# An antibody Fv against a Rieske 2Fe-2S domain-containing protein

The target, a Rieske 2Fe-2S domain-containing protein from Pseudomonadota: MLEKICSVDDVWEGEFVEFSLTDFDVLIVHADDGSFHAFESKCPHQDQTLGDASFEGNILTCPAHLWQFDVLTGKGVNPTGCKLKGFSCVVKDDEVYVDTDVLIEIG

The starting Fv, with its heavy and light variable domains: VH: QVQLVQSGAEVKKPGASVKVSCKAFGYKLNNNTIHWVRQAPGQGLEWVGWIKINNVETNYAQKFQGRVTMTRDTSISTAYMELSRLRSDDTAVYYCARLYQKYKLLRIWGQGTMVTVSS VL: DIQMTQSPSSVSASVGDRVTIACRASESISDYLNWYQQRPGKAPQLLIYAADKRPSGVPSRFSGSGSGTDFTLTINSLQPEDFATYYCQQSDSDRFTFGGGTKLEIK

Predicted complex (target, then binder):
Amino acid sequence: MLEKICSVDDVWEGEFVEFSLTDFDVLIVHADDGSFHAFESKCPHQDQTLGDASFEGNILTCPAHLWQFDVLTGKGVNPTGCKLKGFSCVVKDDEVYVDTDVLIEIG
Amino acid sequence: QVQLVQSGAEVKKPGASVKVSCKAFGYKLNNNTIHWVRQAPGQGLEWVGWIKINNVETNYAQKFQGRVTMTRDTSISTAYMELSRLRSDDTAVYYCARLYQKYKLLRIWGQGTMVTVSS
Amino acid sequence: DIQMTQSPSSVSASVGDRVTIACRASESISDYLNWYQQRPGKAPQLLIYAADKRPSGVPSRFSGSGSGTDFTLTINSLQPEDFATYYCQQSDSDRFTFGGGTKLEIK
């Protein structure tokens, strides 16, 4: 089920914002190409929140061991064997919706 | 809706301290930089400083060095600015604002907190 | 710190007029210059960023120009809601500084 998380104007291009949901936290990312993405706010390496991550050039860098992820794909870029947990994210009428029951397959 | 909500107006005597809070609503305050800007009645905007929320790094305008302390409590998504040894010319509205790092601008502003210092 | 000089300090104008506000930096700040509008009793709001870029929702009658040390905000065809105070702000340094402001009053 799609849940409204925020408006498009709550997350400007080149930034992310962390939102609390009932069972976990989600990152809403507005990438440099204008696209929106949603990920669980959890580094796959450790049980570390990504809320404290740095973000530049579409790369999220987790503060623990500095693992890096490309937000356009959800894939690790250093190291390459890891991936984020991504959710279906759609923009409708300037609102950002996420369906946490629909995982985005990340290769 | 993402917003910053500040604590209410304060009236202080010279020599006292004031601590203004800035709470994030609608999102979690984390890897952000929060700036503080003040405005005396009928005057322009004056930058006070910033705090990086994730590591508590701070940078203060020279005129406030030694009198201002910026802190945060991420468990309640709140940033703070404390100004000590108040004097009458510290009477101002104090704003918090969130940095948009990509273009280095202040995008989201709190509503402001009036601090009045009078004898 | 970088000093910002803004002129005029106030200007009286009528609906429909064109108004120009100048801002000069004490040293080159490239295009790291933002403009804010502040209505009485309200927090400032972003109007122009990176010298000449207009965020979504800001009317096209507002335009910015300049680079280096000399910058201009132009308001074409003033509307009643434009009577406010305008501030420039440099962000070339992470120690931000503001111009002294320009109060735009109805004639």

The site is largely acidic. On the target, helical Asp9 and Asp10 lead into a loop bearing Trp12 and Glu13, then a strand that includes Glu15, Val17, Glu18 and Phe19. Target Asp25, Asp32 and the stretch from Gly51 to Ala53 also face the antibody.

Numbering is sequential along each chain, and antibody residues are marked heavy or light. All structures and outcomes here are computed predictions, not measurements.

## CDR-H1 and CDR-H3

What does heavy N31L/R107L do to the starting design?

The pair is predicted to be strongly deleterious. Originally, heavy Asn31 in CDR-H1 hydrogen-bonds to the target backbone at Gly51 and Ala53. Heavy Arg107 in CDR-H3 bonds to the backbone of target Asp9 and Asp10, rests on Trp12 and forms a salt bridge with Glu15. Leucine side chains offer neither hydrogen bonds nor charge, a plausible cause, but the variant cannot be placed reliably on the target and neither substitution can be singled out. The starting design remains the running best.

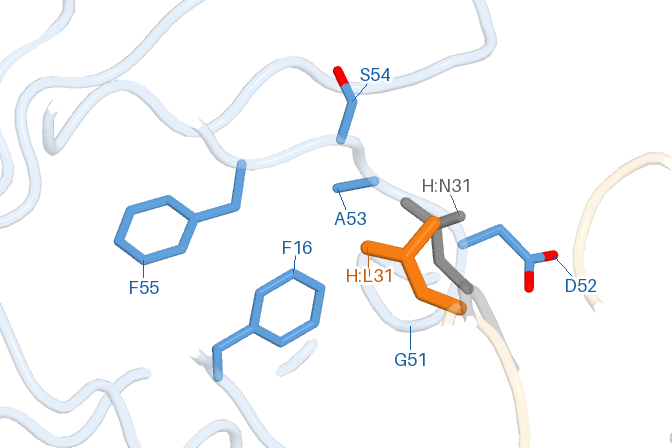
Heavy N31L near target Phe16 and Gly51 to Phe55, with the old side chain in gray, the new one in orange and target residues in blue. Throughout, dashed lines are the polar contacts of just the one model drawn; the text goes by what most predictions agree on, which may be fewer bonds.

How does heavy Y27W/L105A compare with the starting design?

It is predicted to be beneficial and becomes the running best, so both substitutions carry forward. Heavy Trp27 in CDR-H1 lies against target Val17 and Phe19, as the tyrosine does, and its larger ring may cover this hydrophobic patch better. In CDR-H3, heavy Leu105 only grazes target Trp12, and alanine makes no lasting contact. Light Tyr49 and Pro55 now meet target Trp12, while heavy Tyr100 stops packing against target Glu13. This trial alone cannot divide the credit.

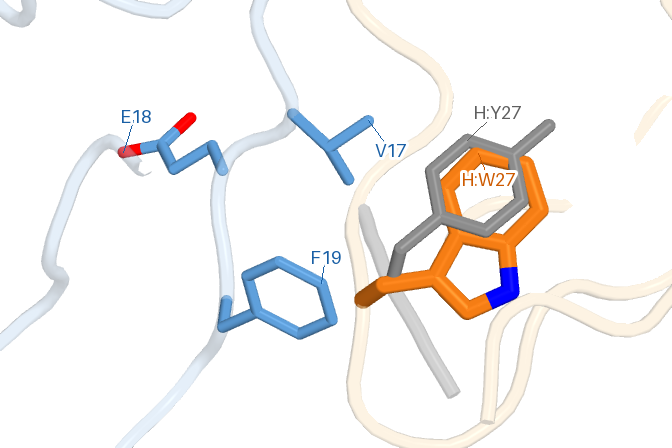
Heavy Y27W beside target Val17, Glu18 and Phe19.

What follows from heavy K28Y, one position along CDR-H1?

The substitution is predicted to be neutral and is not kept. Both residues pair backbone to backbone with target Glu18 and lie against it. Tyrosine trades the salt bridge to target Asp25 for a hydrogen bond and adds packing against Phe19, Ser20 and Asp25. The added surface may simply offset the lost charge pair.

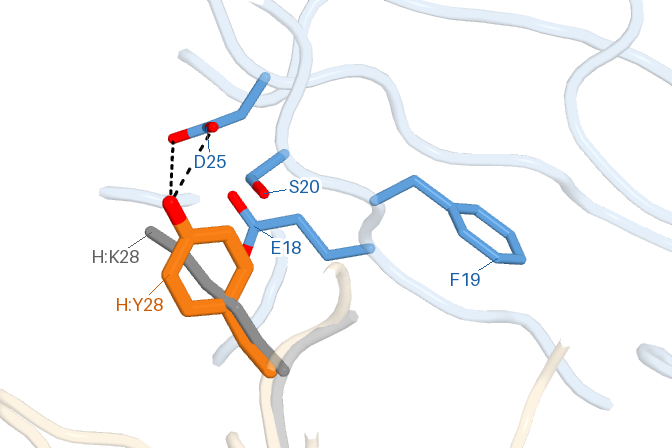
Heavy K28Y with target Glu18, Phe19, Ser20 and Asp25.

How does the running best respond to heavy Y100V in CDR-H3?

Valine is predicted to be deleterious, so tyrosine stays. Heavy Tyr100 sits against target Trp12 and Glu15 and hydrogen-bonds to the Glu13 backbone. Valine keeps both packing partners but loses the bond, and probably fills the space less well than a ring. New contacts from heavy Tyr103 to target Trp12 and from light Ser56 to target Asp9 do not compensate.

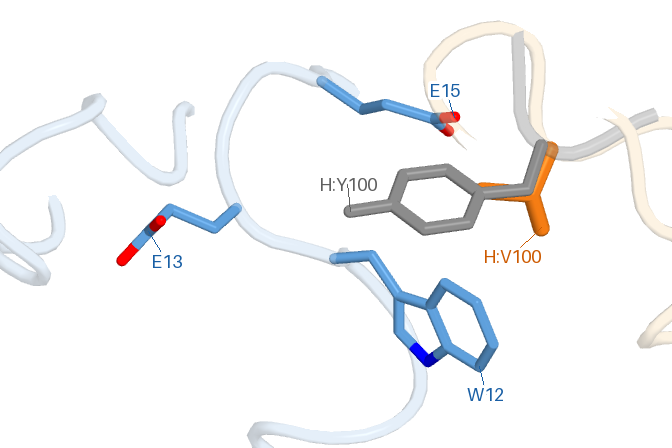
Heavy Y100V beside target Trp12, Glu13 and Glu15.

What happens when both loops change through heavy N30T/Y100N?

Together they are predicted to be deleterious, and neither is retained. Heavy Thr30 preserves the hydrogen bond to target Glu18 and the contact with Gly51, adding a bond to the Gly51 backbone. Heavy Asn100 still meets target Trp12 and now hydrogen-bonds to Glu15, but gives up the Glu15 packing and Glu13 bond. Heavy Val2 also loses its backbone bond to target Asp10. Given the valine result, the missing tyrosine is the likelier cause.

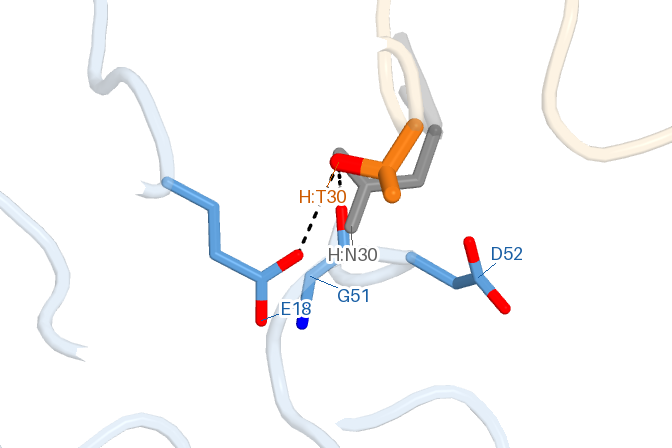
Heavy N30T with target Glu18, Gly51 and Asp52.

What is the effect of heavy A105V in CDR-H3?

It is predicted to be neutral, and alanine stays. Neither residue holds a contact with the target, which suggests that a little extra bulk matters little here.

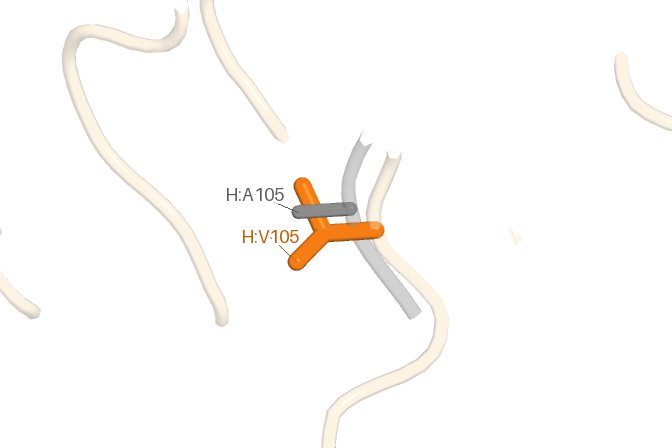
Heavy A105V, with no target residue near enough to be drawn.

## CDR-H2, CDR-L3 and the other heavy loops

How does heavy W27Y/V56G fare?

This combination is predicted to be deleterious and is dropped. The restored heavy Tyr27 still touches target Val17 and Phe19, while heavy position 56 in CDR-H2 has no regular partner before or after. Heavy Asn31 gains a bond to the target Phe16 backbone and heavy Asn54 meets target Asp52, but heavy Val2 loses its bond to target Asp10. The smaller ring is a plausible cause, though this trial does not isolate it.

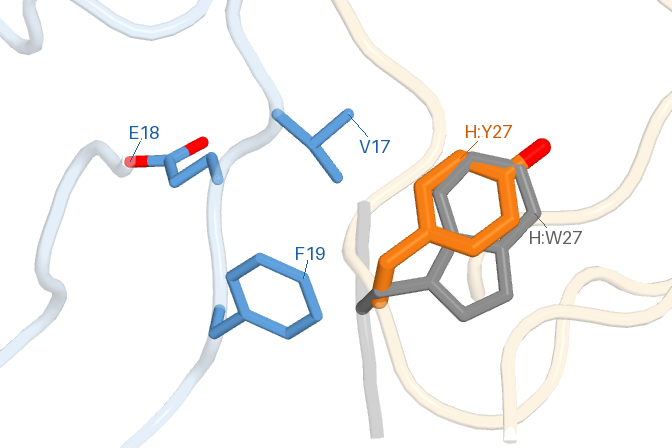
Heavy W27Y next to target Val17, Glu18 and Phe19.

What does heavy Y100R do amid the target's acidic residues?

Arginine is predicted to be strongly deleterious and is not adopted. It retains the contact with target Trp12 and the Glu13 backbone bond, but no longer lies against Glu15 and forms no salt bridge. Light Ser56 gains a bond to target Asp9. A flexible, charged chain seems a poor replacement for the flat ring, even with the backbone bond intact.

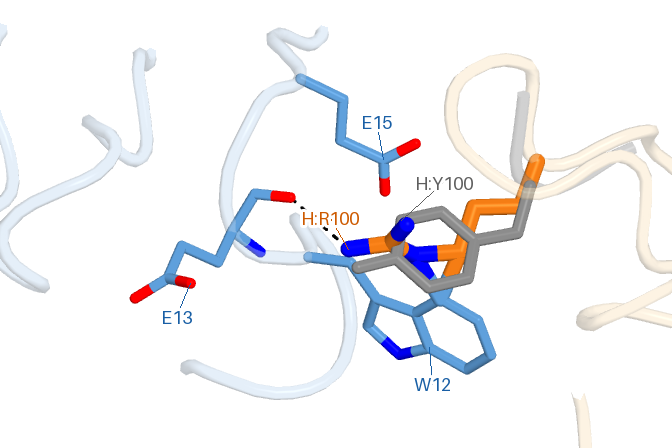
Heavy Y100R among target Trp12, Glu13 and Glu15.

What does heavy V56G do on its own?

Alone it is predicted to be neutral, and valine remains. Neither residue engages the target persistently. This points to heavy W27Y as the cost in the earlier pair, and supports a preference for tryptophan at that position.

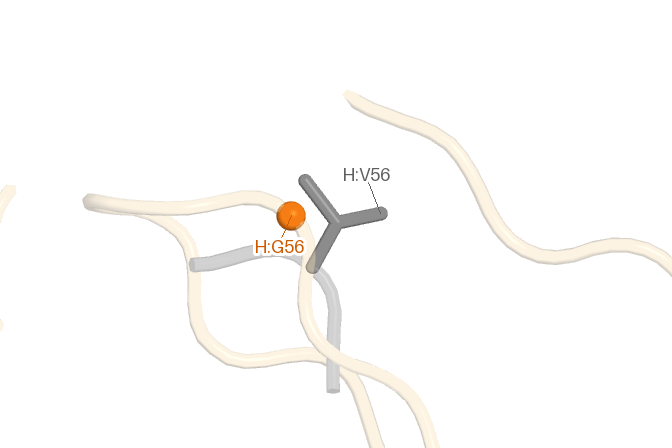
Heavy V56G, with no target residue close enough to show.

How do two amide side chains, heavy W27Q/Y100N, compare with the aromatics?

They are predicted to be deleterious, so both rings stay. Heavy Gln27 reaches target Val17 but no longer Phe19. Heavy Asn100 touches target Trp12 and hydrogen-bonds to Glu15 and the Glu13 backbone, yet loses its packing against Glu15. Extra hydrogen bonds, here and elsewhere, apparently fail to replace the aromatic surface, though each substitution's share is unknown.

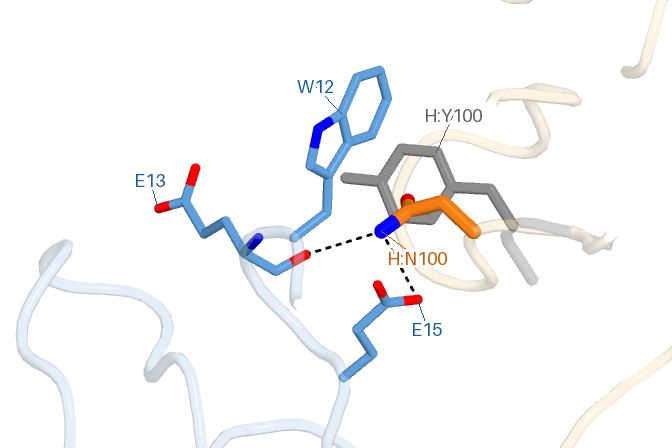
Heavy Y100N with target Trp12, Glu13 and Glu15.

What results from heavy W27Y/light D92Y?

The pair is predicted to be deleterious and is set aside. Light position 92 in CDR-L3 makes no sustained target contact as either residue. Heavy Tyr27 keeps target Val17 and Phe19 as partners, but heavy Val2 again loses its bond to target Asp10, alongside gains at target Asp25 and Asp52. The resemblance to heavy W27Y/V56G suggests that losing tryptophan is responsible.

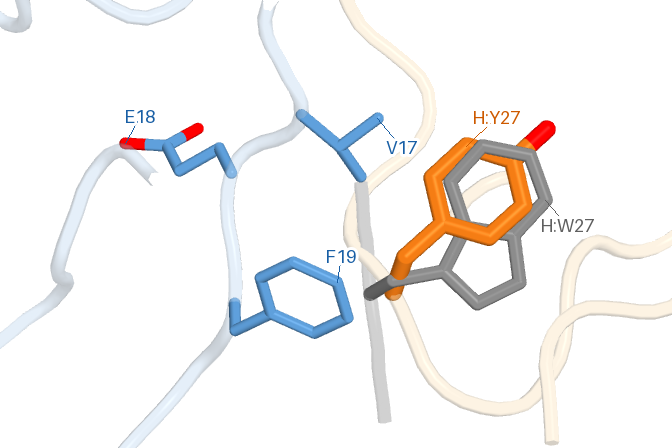
Heavy W27Y facing target Val17, Glu18 and Phe19.

What comes of heavy N54Y in CDR-H2?

Tyrosine is predicted to be beneficial and joins heavy Y27W/L105A in the running best. Heavy Asn54 only brushes target Asp52, whereas the ring settles against both Asp52 and Pro63. As the sole substitution, it earns the credit, probably because its reach and flat face turn a marginal contact into useful packing.

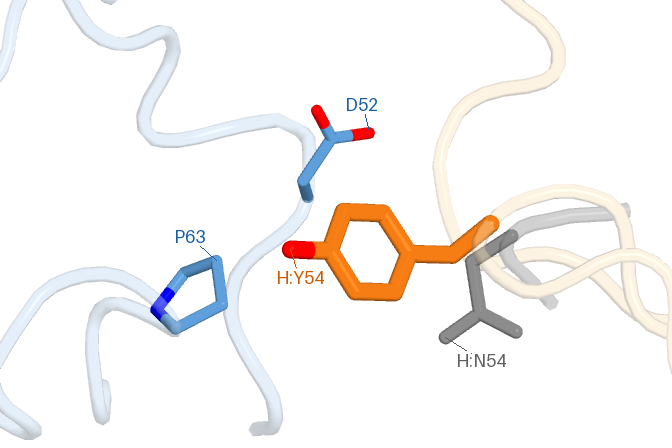
Heavy N54Y beside target Asp52 and Pro63.

How does heavy G26K/Y54W compare with this running best?

It is predicted to be deleterious and is not carried forward. Heavy position 26 in CDR-H1 bonds backbone to backbone with target Ser20 as either glycine or lysine. Heavy Trp54, however, loses the tyrosine's hold on target Asp52 and Pro63. Elsewhere, heavy Gln1 meets target Cys6 and heavy Asn30 stops packing against target Glu18. A poor fit of the bulkier ring is a reasonable inference, although the lysine may contribute.

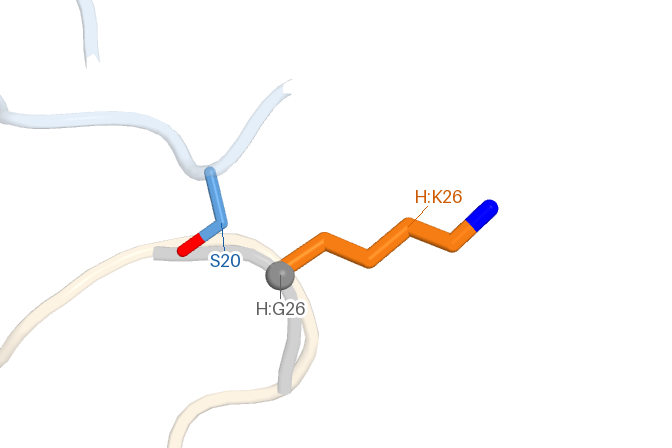
Heavy G26K next to target Ser20.

## Around target Trp12 and the adjoining strand

What is the outcome of heavy N31F/R107H?

The pair is predicted to be strongly deleterious, leaving the running best unchanged. Heavy Phe31 exchanges contacts with target Asp52 and Ala53 for packing against Phe16, Glu18, Leu27 and Gly51. Heavy His107 touches and hydrogen-bonds to target Trp12, but lacks the Glu15 salt bridge and the bonds to the Asp9 and Asp10 backbone. Heavy Val2 and Gly26 also lose contacts along the target strand. The new packing seems unable to replace these anchors, but the two effects cannot be separated.

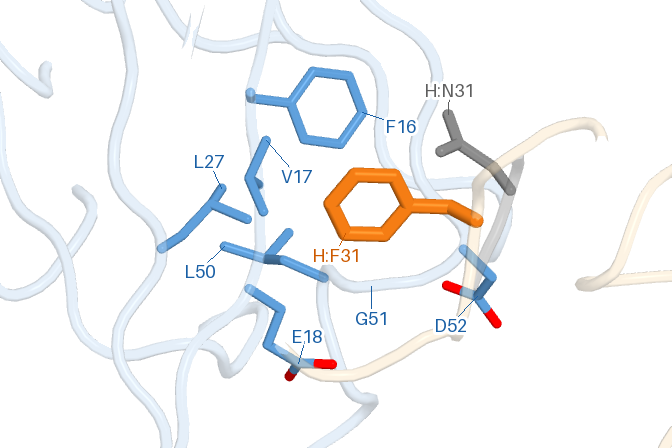
Heavy N31F among target Phe16, Glu18, Leu27, Gly51 and their neighbours.

What does heavy Y100R do now that heavy Tyr54 is present?

Once more it is predicted to be strongly deleterious and is discarded. This time arginine keeps the tyrosine's contacts with target Trp12, Glu13 and Glu15 and even adds a salt bridge to Glu15, while light Ser56 bonds to target Asp9. The contacts do not explain the result, which may reflect the shape and rigidity of the lost ring.

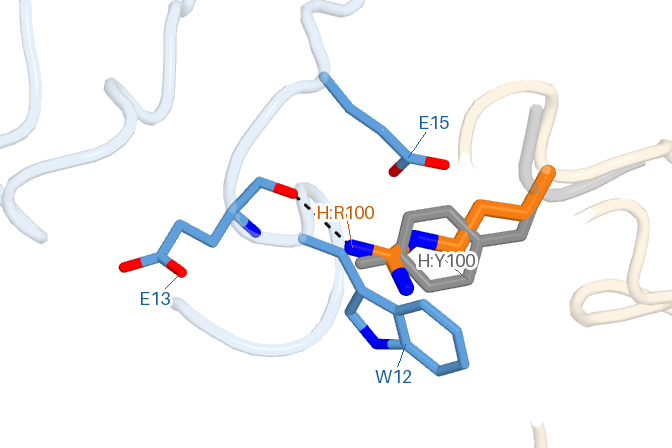
Heavy Y100R beside target Trp12, Glu13 and Glu15.

How does the design respond to heavy Y100G/R107G?

The double glycine is predicted to be strongly deleterious and is not kept. The hydrogen bonds and salt bridge of the two side chains disappear. Heavy Gly100 only skims target Trp12 and Glu15, and heavy Gly107 scarcely reaches target Trp12. Heavy Gln101 and Ala105 pick up contacts, but heavy Val2, heavy Gly26 and light Tyr49 lose others. Glycine probably loosens CDR-H3 as well as stripping its binding surface.

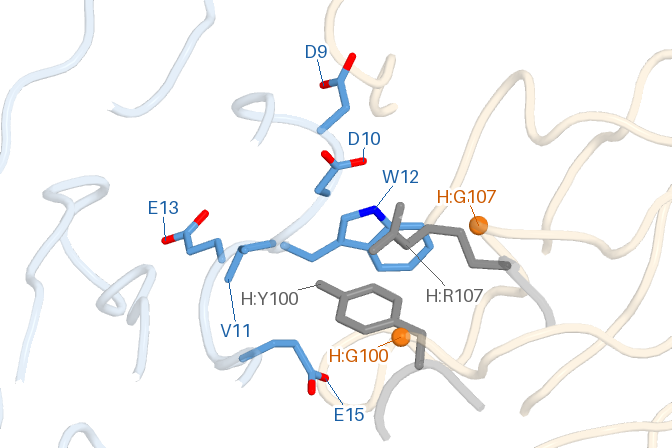
Heavy Y100G/R107G with target Asp9 to Glu13 and Glu15.

What happens with heavy W27Y/Y100D?

This pair is predicted to be strongly deleterious, and the running best stands. No dependable bound arrangement emerges, so the fate of the old contacts with target Val17, Phe19, Trp12, Glu13 and Glu15 is unknown. Aspartate removes a ring and may be repelled by target Glu13 and Glu15, on top of the likely cost of losing heavy Trp27.

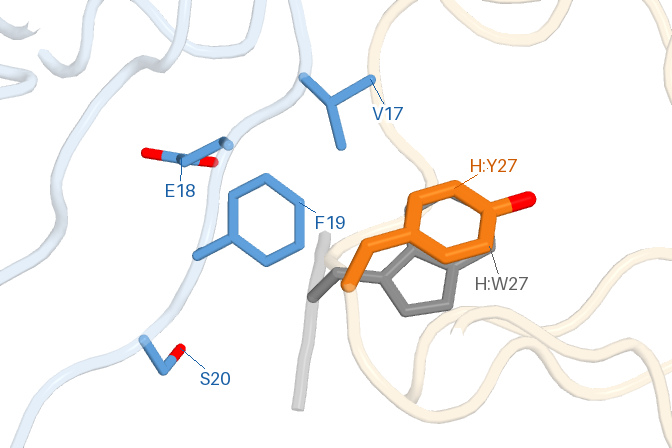
Heavy W27Y with target Val17, Glu18, Phe19 and Ser20.

## The whole interface

The best design overall carries heavy Y27W/N54Y/L105A: VH: QVQLVQSGAEVKKPGASVKVSCKAFGWKLNNNTIHWVRQAPGQGLEWVGWIKIYNVETNYAQKFQGRVTMTRDTSISTAYMELSRLRSDDTAVYYCARLYQKYKALRIWGQGTMVTVSS VL: DIQMTQSPSSVSASVGDRVTIACRASESISDYLNWYQQRPGKAPQLLIYAADKRPSGVPSRFSGSGSGTDFTLTINSLQPEDFATYYCQQSDSDRFTFGGGTKLEIK

Together these substitutions are predicted to be strongly beneficial relative to the start, with moderate confidence in the modelled interface.

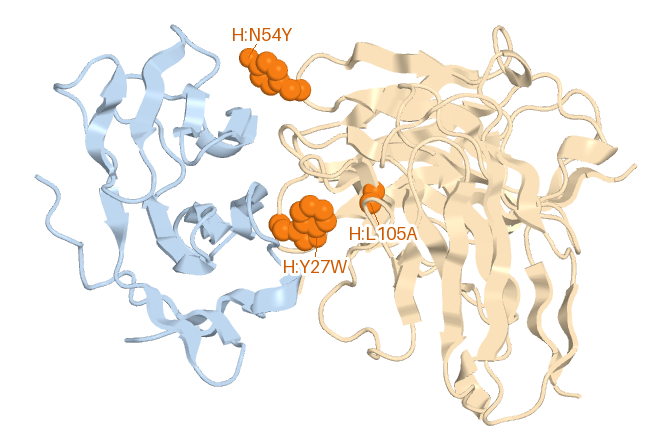
The final complex, with the target in pale blue, the binder in pale orange and the side chains of heavy Y27W/N54Y/L105A as orange spheres.

The predictions favor aromatic rings matched to their sites: heavy Trp27 on target Val17 and Phe19, heavy Tyr54 on target Asp52 and Pro63, and heavy Tyr100 on target Trp12 and Glu15. Light Leu46, Tyr49 and Pro55 add further packing around target Trp12.

They also favor keeping the polar network. Heavy Arg98 and Arg107 pair with target Glu15, heavy Lys102 pairs with target Asp32, and heavy Asn30 and Asn31 bond to target Glu18 and Ala53, respectively. The CDR-H1 backbone fastens to target Glu18 and Ser20. The case for these residues rests on modelled contacts or paired substitutions, so their individual weights are uncertain.

Heavy positions 28, 56 and 105 tolerate tyrosine, glycine and valine, respectively, without gain. The changes to avoid are replacing heavy Tyr100 with a small, amide or charged side chain, shrinking heavy Trp27, replacing heavy Asn31 and Arg107 together, and probably enlarging heavy Tyr54. Even on this acidic surface, the predictions favor a well-placed tyrosine over another positive charge at heavy position 100.